Biochemist: The target is a 2'-5' RNA ligase from a Gammaproteobacteria bacterium.

Target sequence: MSEIDDKKRYWLWGELDAVSHEMLKKIQLSVNKKLEGPTFDLHLTLSGPFYDISQDRLNRIESFSIKNKQLSIKSSSYQAKDLFFQSLFIEIEKSKELTDLKNQLDHQLGLESELFYPHISLFYGLEEQEKKQLVIDHLPTINEPLILDKISIAEIGEGVESWKILYQYPLIKDLYAFKTIGIGRPI

Starting minibinder: MIEFTDEEALLVQSSEQRFDLEYVIRNARKEAKEKGLSKEEERKLLRKRINKFLKILKKDLEDYFKQ

Modelled complex:
Amino acid sequence: MSEIDDKKRYWLWGELDAVSHEMLKKIQLSVNKKLEGPTFDLHLTLSGPFYDISQDRLNRIESFSIKNKQLSIKSSSYQAKDLFFQSLFIEIEKSKELTDLKNQLDHQLGLESELFYPHISLFYGLEEQEKKQLVIDHLPTINEPLILDKISIAEIGEGVESWKILYQYPLIKDLYAFKTIGIGRPI
Amino acid sequence: MIEFTDEEALLVQSSEQRFDLEYVIRNARKEAKEKGLSKEEERKLLRKRINKFLKILKKDLEDYFKQ
């Protein structure tokens, strides 16, 4: 076969816990009733791209995940922009904890720090901005914190429907709580 | 074929923005091929799509640094 294949492209995504995911999925479905676009998994892009999945890299990401806590993240607003992959999305407040997580993952991948605009897309596509704004106007306010509980490796193909999660790595709920439970012998 | 000024290059500051730019270019080239555009017509389409993309990034950057 050809020596020059289209190389697979991989990214590290943050993923939501079950409760947060269910809430945002309902919102995404209401957006999809009004805006036609590709199907994709809800995520917050953390770092990438990288172009190989060696066992050593997988081991490093897994080791990273068991040393880092789940994060509470906060929605600041819904936004619409005239960009295919940043078209209708939830803007996430940038916190020190979220920025530190991103920067540490960049380091794991050998990437330099860069501008970080955390967001969770609900729709990809090029629709009229006014139409997207009308959709936004009827979406519920997200008052609850969202819980990032996993890091995943996503394989990104040319078409959005080909995108898939290959590996998922849970972040820890509370390393301190595990130590306390094991030491204190709770009732 | 595609040349960026130093100012334009500085507008693309993240891996996600580079990914988005790659999509803009790829999508415009695909359109040009499907429509049978000449090389000159393709060049104009590409520059138009890139300029639109960079204008959005410039506004995003300005908004990002406002207090």

Structural biologist: All structures and binding outcomes here are predictions, with no experimental measurements behind them.

Biochemist: The first trial is F19->Y, in the binder's second helix. F19 rests against target R9, W11, F85, I156 and W163. Would this make the binder better?

Structural biologist: Probably not; predicted binding looks unchanged. Tyrosine keeps R9, F85 and I156 but leaves the tryptophans, while binder E16 gains a hydrogen bond to target T45, perhaps compensating. F19 stays.

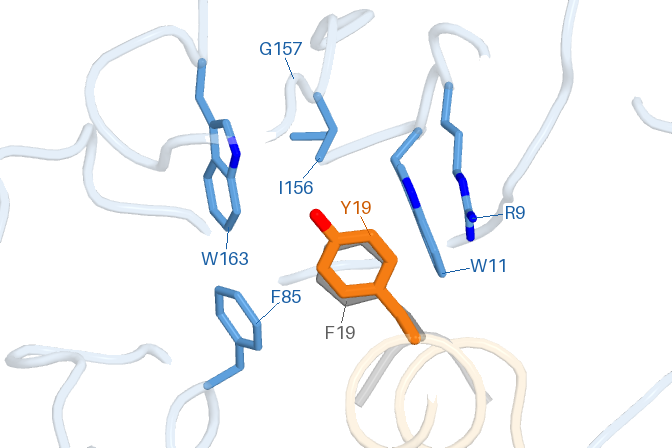
F19->Y near target R9, W11, F85 and I156, with the old side chain gray, the new one orange and target residues blue. Throughout, dashed lines are the polar contacts of just the one model drawn; the text counts only contacts that most of the models share.

Biochemist: Binder Y23, on the same helix, lies against target F84 and F85. Does Y23->L hurt or help?

Structural biologist: It hurts predicted binding. Leucine reaches both phenylalanines too, so the contacts alone don't explain it. A flat aromatic ring may fit them better. Y23 stays.

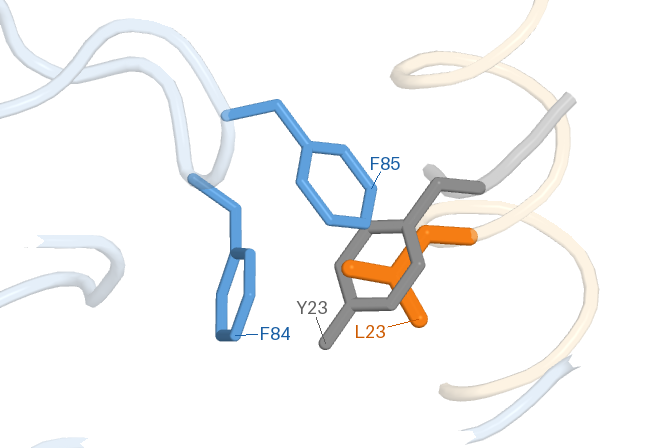
Y23->L beside target F84 and F85.

Biochemist: Binder F19 occupies that largely aromatic patch, and R26 only grazes target E158. What does F19->M/R26->K do?

Structural biologist: It strengthens predicted binding and becomes the current lead. M19 nestles against target W11, F85 and W163, K26 forms a salt bridge with E158, and binder E16 and D20 gain hydrogen bonds. Flexible methionine and the charge pair could each contribute, but neither replacement is isolated.

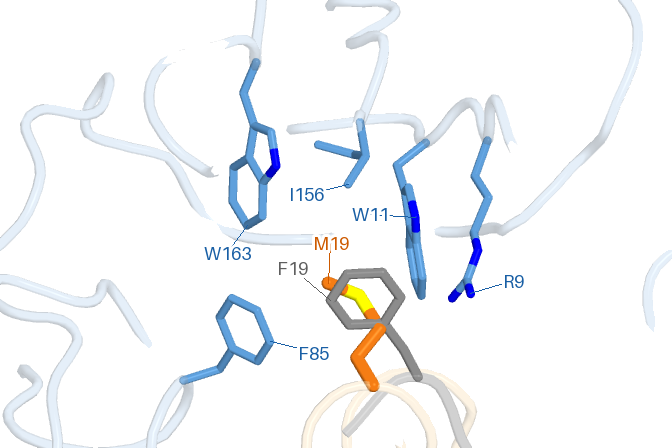
F19->M among target R9, W11, F85, I156 and W163.

Biochemist: Binder E16 touches target W11 and hydrogen-bonds to T45, while M19 sits against the aromatics. Does E16->W/M19->W leave affinity intact?

Structural biologist: No, predicted affinity drops sharply, and the pair is dropped. The model finds no reliable placement for the binder, so new contacts are unknown. Two bulky rings may overcrowd the site.

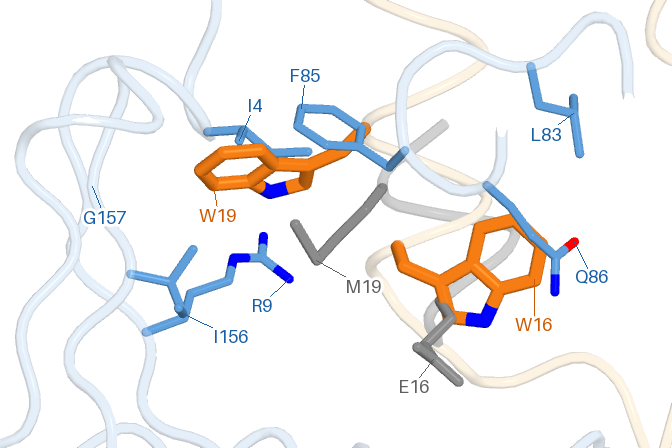
E16->W/M19->W with target R9, L83, F85, Q86 and I156.

Biochemist: In the third helix, binder Y64 hydrogen-bonds to target K94 and touches L115. Would Y64->F outcompete the current lead?

Structural biologist: Plausibly not; they look evenly matched in the prediction. Phenylalanine loses the hydrogen bond but keeps L115, suggesting the hydroxyl is dispensable. Y64 stays.

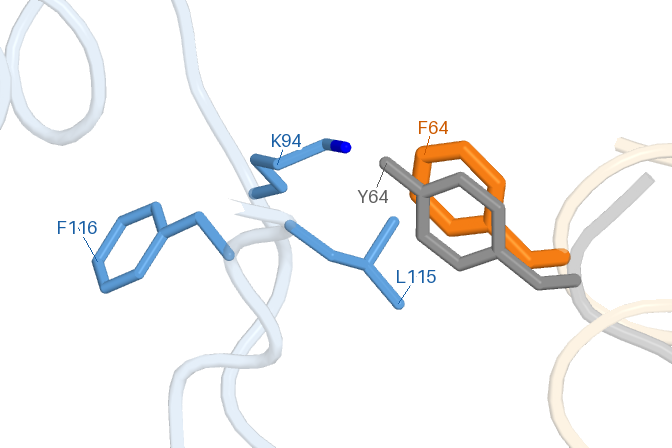
Y64->F near target K94, L115 and F116.

Biochemist: Binder S15 touches target W11 and hydrogen-bonds to E114, and M19 meets W11, F85 and W163. Is binding with S15->W/M19->A stronger or weaker?

Structural biologist: Much weaker, as modelled. W15 reaches target R9, W11 and P49 but loses the E114 bonds, and A19 retains only F85. The salt bridges from binder E22 and K26 also vanish. Added bulk at 15 and a hollow at 19 could both be responsible. Neither is kept.

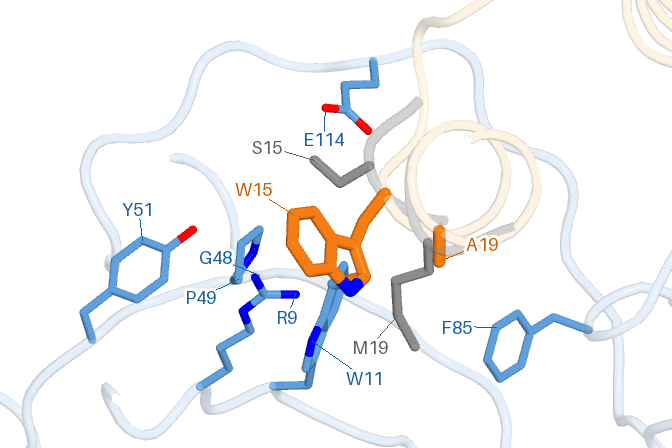
S15->W/M19->A with target R9, W11, P49, F85 and E114.

Biochemist: Binder S14, in the loop before the second helix, touches target E114, and M19 still has its aromatic neighbors. Would S14->T/M19->F improve the binder?

Structural biologist: Probably not; predicted binding is about the same. T14 adds target L115 and Y117, and F19 adds I156, but binder E16 loses its bond to T45. Both seem tolerated, unless their effects cancel. The current lead stands.

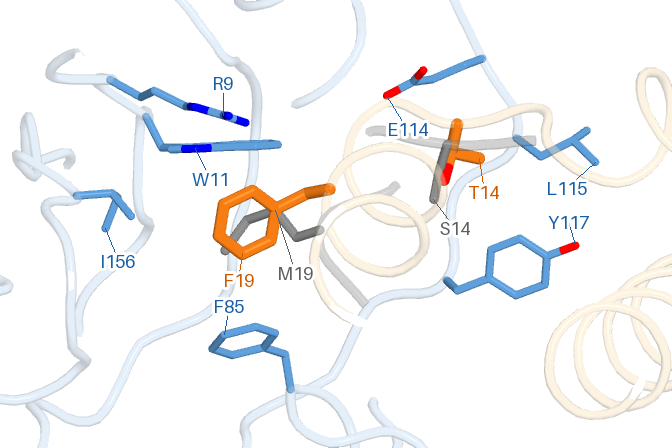
S14->T/M19->F with target W11, F85, E114, L115, Y117 and I156.

Biochemist: Binder E22 forms a salt bridge with target R9, as does third-helix K52 with target D82. Does E22->K/K52->L hurt or help?

Structural biologist: It hurts, according to the prediction. K22 puts a positive charge beside R9, and L52 finds no lasting partner. Lost charge pairing is the likely cause, though I can't divide the cost between them. Both original residues stay.

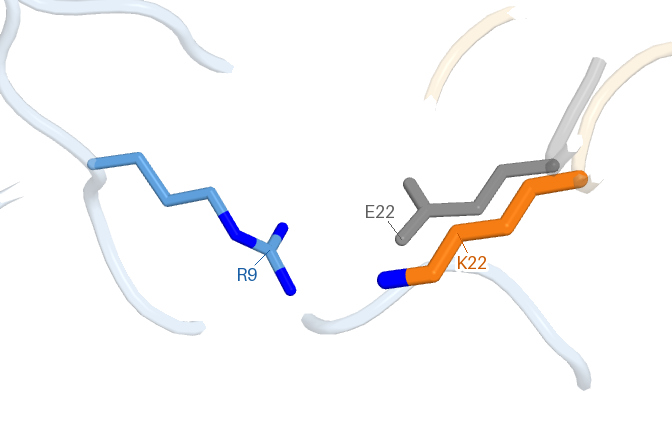
E22->K beside target R9.

Biochemist: Binder R29, further along the second helix, has no consistent target contact. What does R29->N do?

Structural biologist: Nothing notable; predicted binding holds steady. Asparagine also stays clear of the target, which probably explains it. R29 stays.

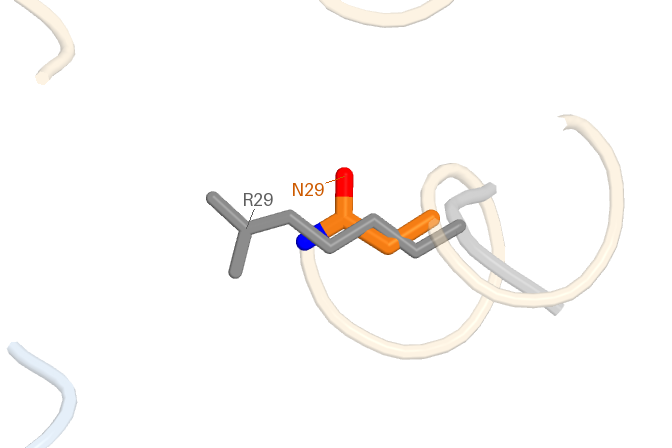
R29->N, with no target residue close enough to draw.

Biochemist: Binder E42, in the third helix, also lacks a regular partner on the target. Does E42->Q leave affinity intact?

Structural biologist: Yes, predicted affinity is intact. Glutamine finds no partner either, so this charge seems unimportant for recognition. The current lead is unchanged.

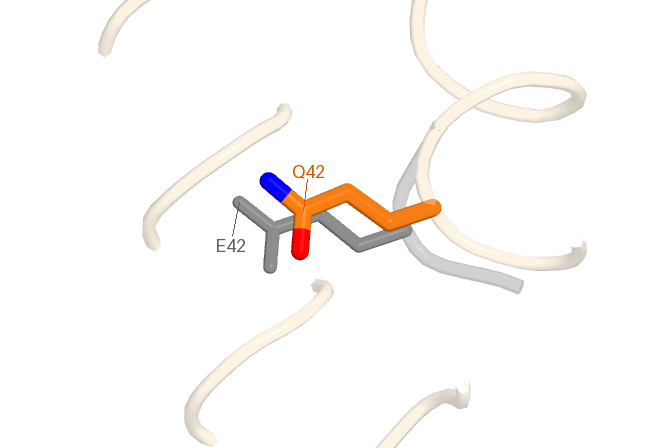
E42->Q, with no target residue near enough to show.

Biochemist: Binder D20 touches target F85 and hydrogen-bonds to the backbone of F84, F85 and Q86. Would D20->E outcompete the current lead?

Structural biologist: Plausibly not; they are modelled as about equal. Glutamate keeps the F84 and F85 bonds, loses Q86, and leans against L83 and F84. Either carboxylate seems able to grip this loop's backbone. D20 stays.

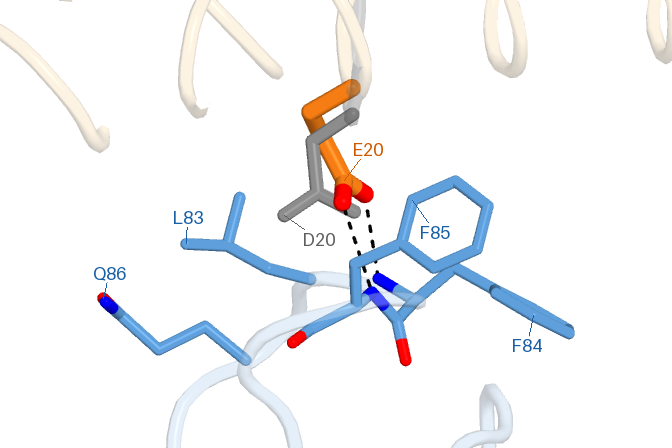
D20->E along target L83, F84, F85 and Q86.

Biochemist: Back to binder E16, against target W11 and T45. Is binding with E16->R stronger or weaker?

Structural biologist: Far weaker, by prediction. Arginine leaves both residues, forfeits the T45 hydrogen bond and touches target H119 instead. A longer, positive side chain apparently suits this spot poorly. E16 stays.

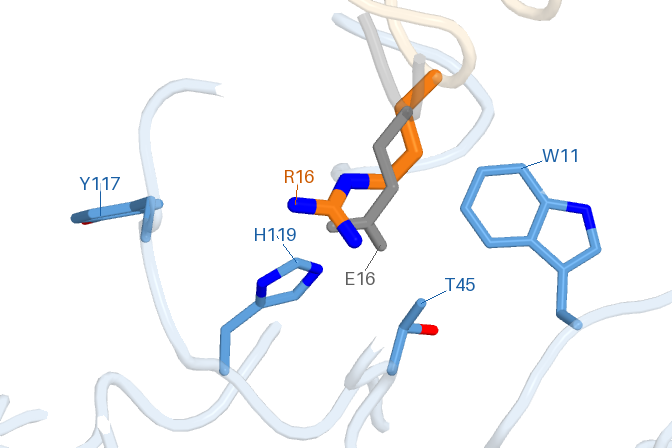
E16->R near target W11, T45, Y117 and H119.

Biochemist: Would E16->Q, at that same site by target W11 and T45, make the binder better?

Structural biologist: Probably not; predicted binding looks worse, though less so than with arginine. Glutamine touches both residues but lacks the T45 hydrogen bond, and binder M19 slips off target W11. Since the shape is similar, I infer that the carboxylate matters. We keep E16.

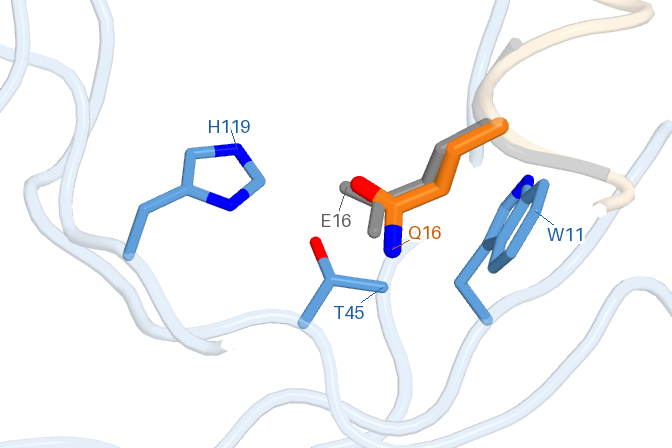
E16->Q near target W11, T45 and H119.

Biochemist: Binder S14 sits against target E114. Does S14->K hurt or help?

Structural biologist: It hurts predicted binding badly. Despite their opposite charges, lysine only brushes E114. Binder S15 loses its side-chain bond to E114, and binder Q13 leaves target L115. Threonine seemed tolerated here, so a long side chain may disturb the loop's seating. S14 stays.

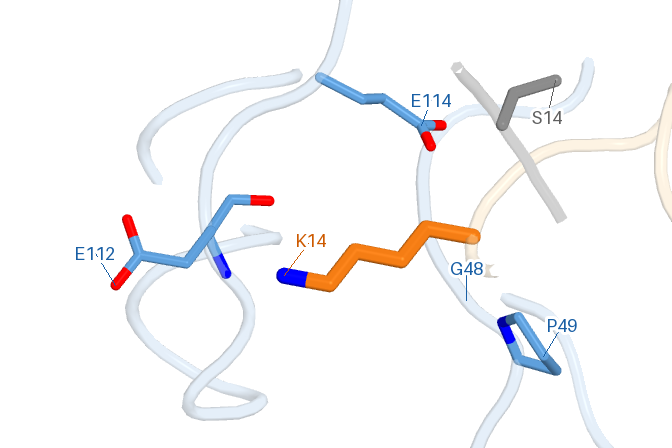
S14->K near target G48, P49, E112 and E114, with the old binder laid onto the new pose.

Biochemist: In the same loop, binder Q13 touches target L115. What does Q13->M do?

Structural biologist: It strengthens predicted binding and becomes the current lead. Methionine has no persistent target contact, so its own contacts don't explain the gain. Binder Q17 and Y64 now reach target Y117, and K52 sits more snugly against target D82, hinting at an indirect adjustment of the fit.

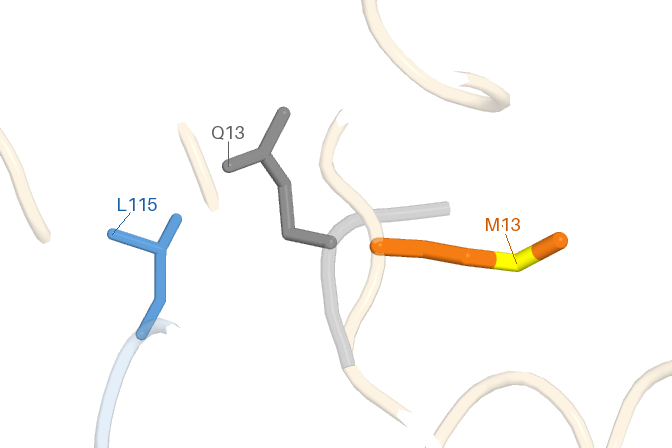
Q13->M near target L115.

Biochemist: Which design is best overall?

Structural biologist: The one carrying Q13->M/F19->M/R26->K, which is predicted to bind far better than the start.

Final sequence: MIEFTDEEALLVMSSEQRMDLEYVIKNARKEAKEKGLSKEEERKLLRKRINKFLKILKKDLEDYFKQ

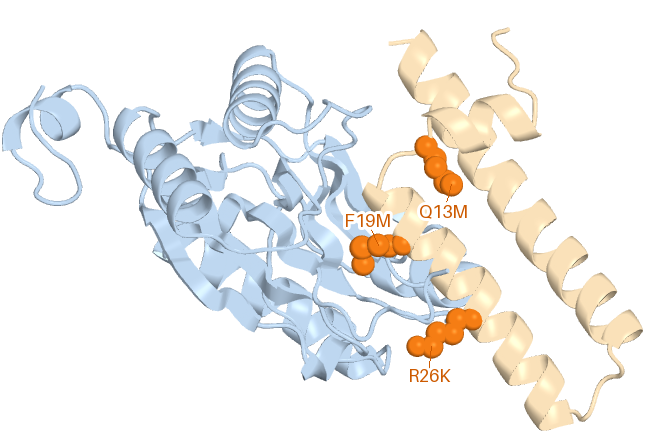
The whole final complex, with the target pale blue, the binder pale orange and side chains that differ from the start as orange spheres.

Biochemist: What does this target want from a binder?

Structural biologist: The predictions favor a second helix that combines greasy and polar contacts. Binder position 19 suits methionine or phenylalanine against target W11, F85 and W163, and 23 prefers tyrosine to leucine against F84 and F85. They favor glutamate at 16 by target T45, either acid at 20 for the F84 loop backbone, and small polar residues at 14 and 15 by E114. Methionine at 13 seems to help indirectly.

The favored design also pairs binder E22, K26, K52 and D60 with target R9, E158, D82 and K81, respectively, though no pair is tested alone. On the third helix, binder F53 and I56 cover target L83, and either tyrosine or phenylalanine at 64 meets L115.

The predictions argue against lysine at 14, arginine or glutamine at 16, and breaking the charge pairs at 22 and 52 together. Tryptophan at 15 with alanine at 19 also fares badly, as do tryptophans at both 16 and 19.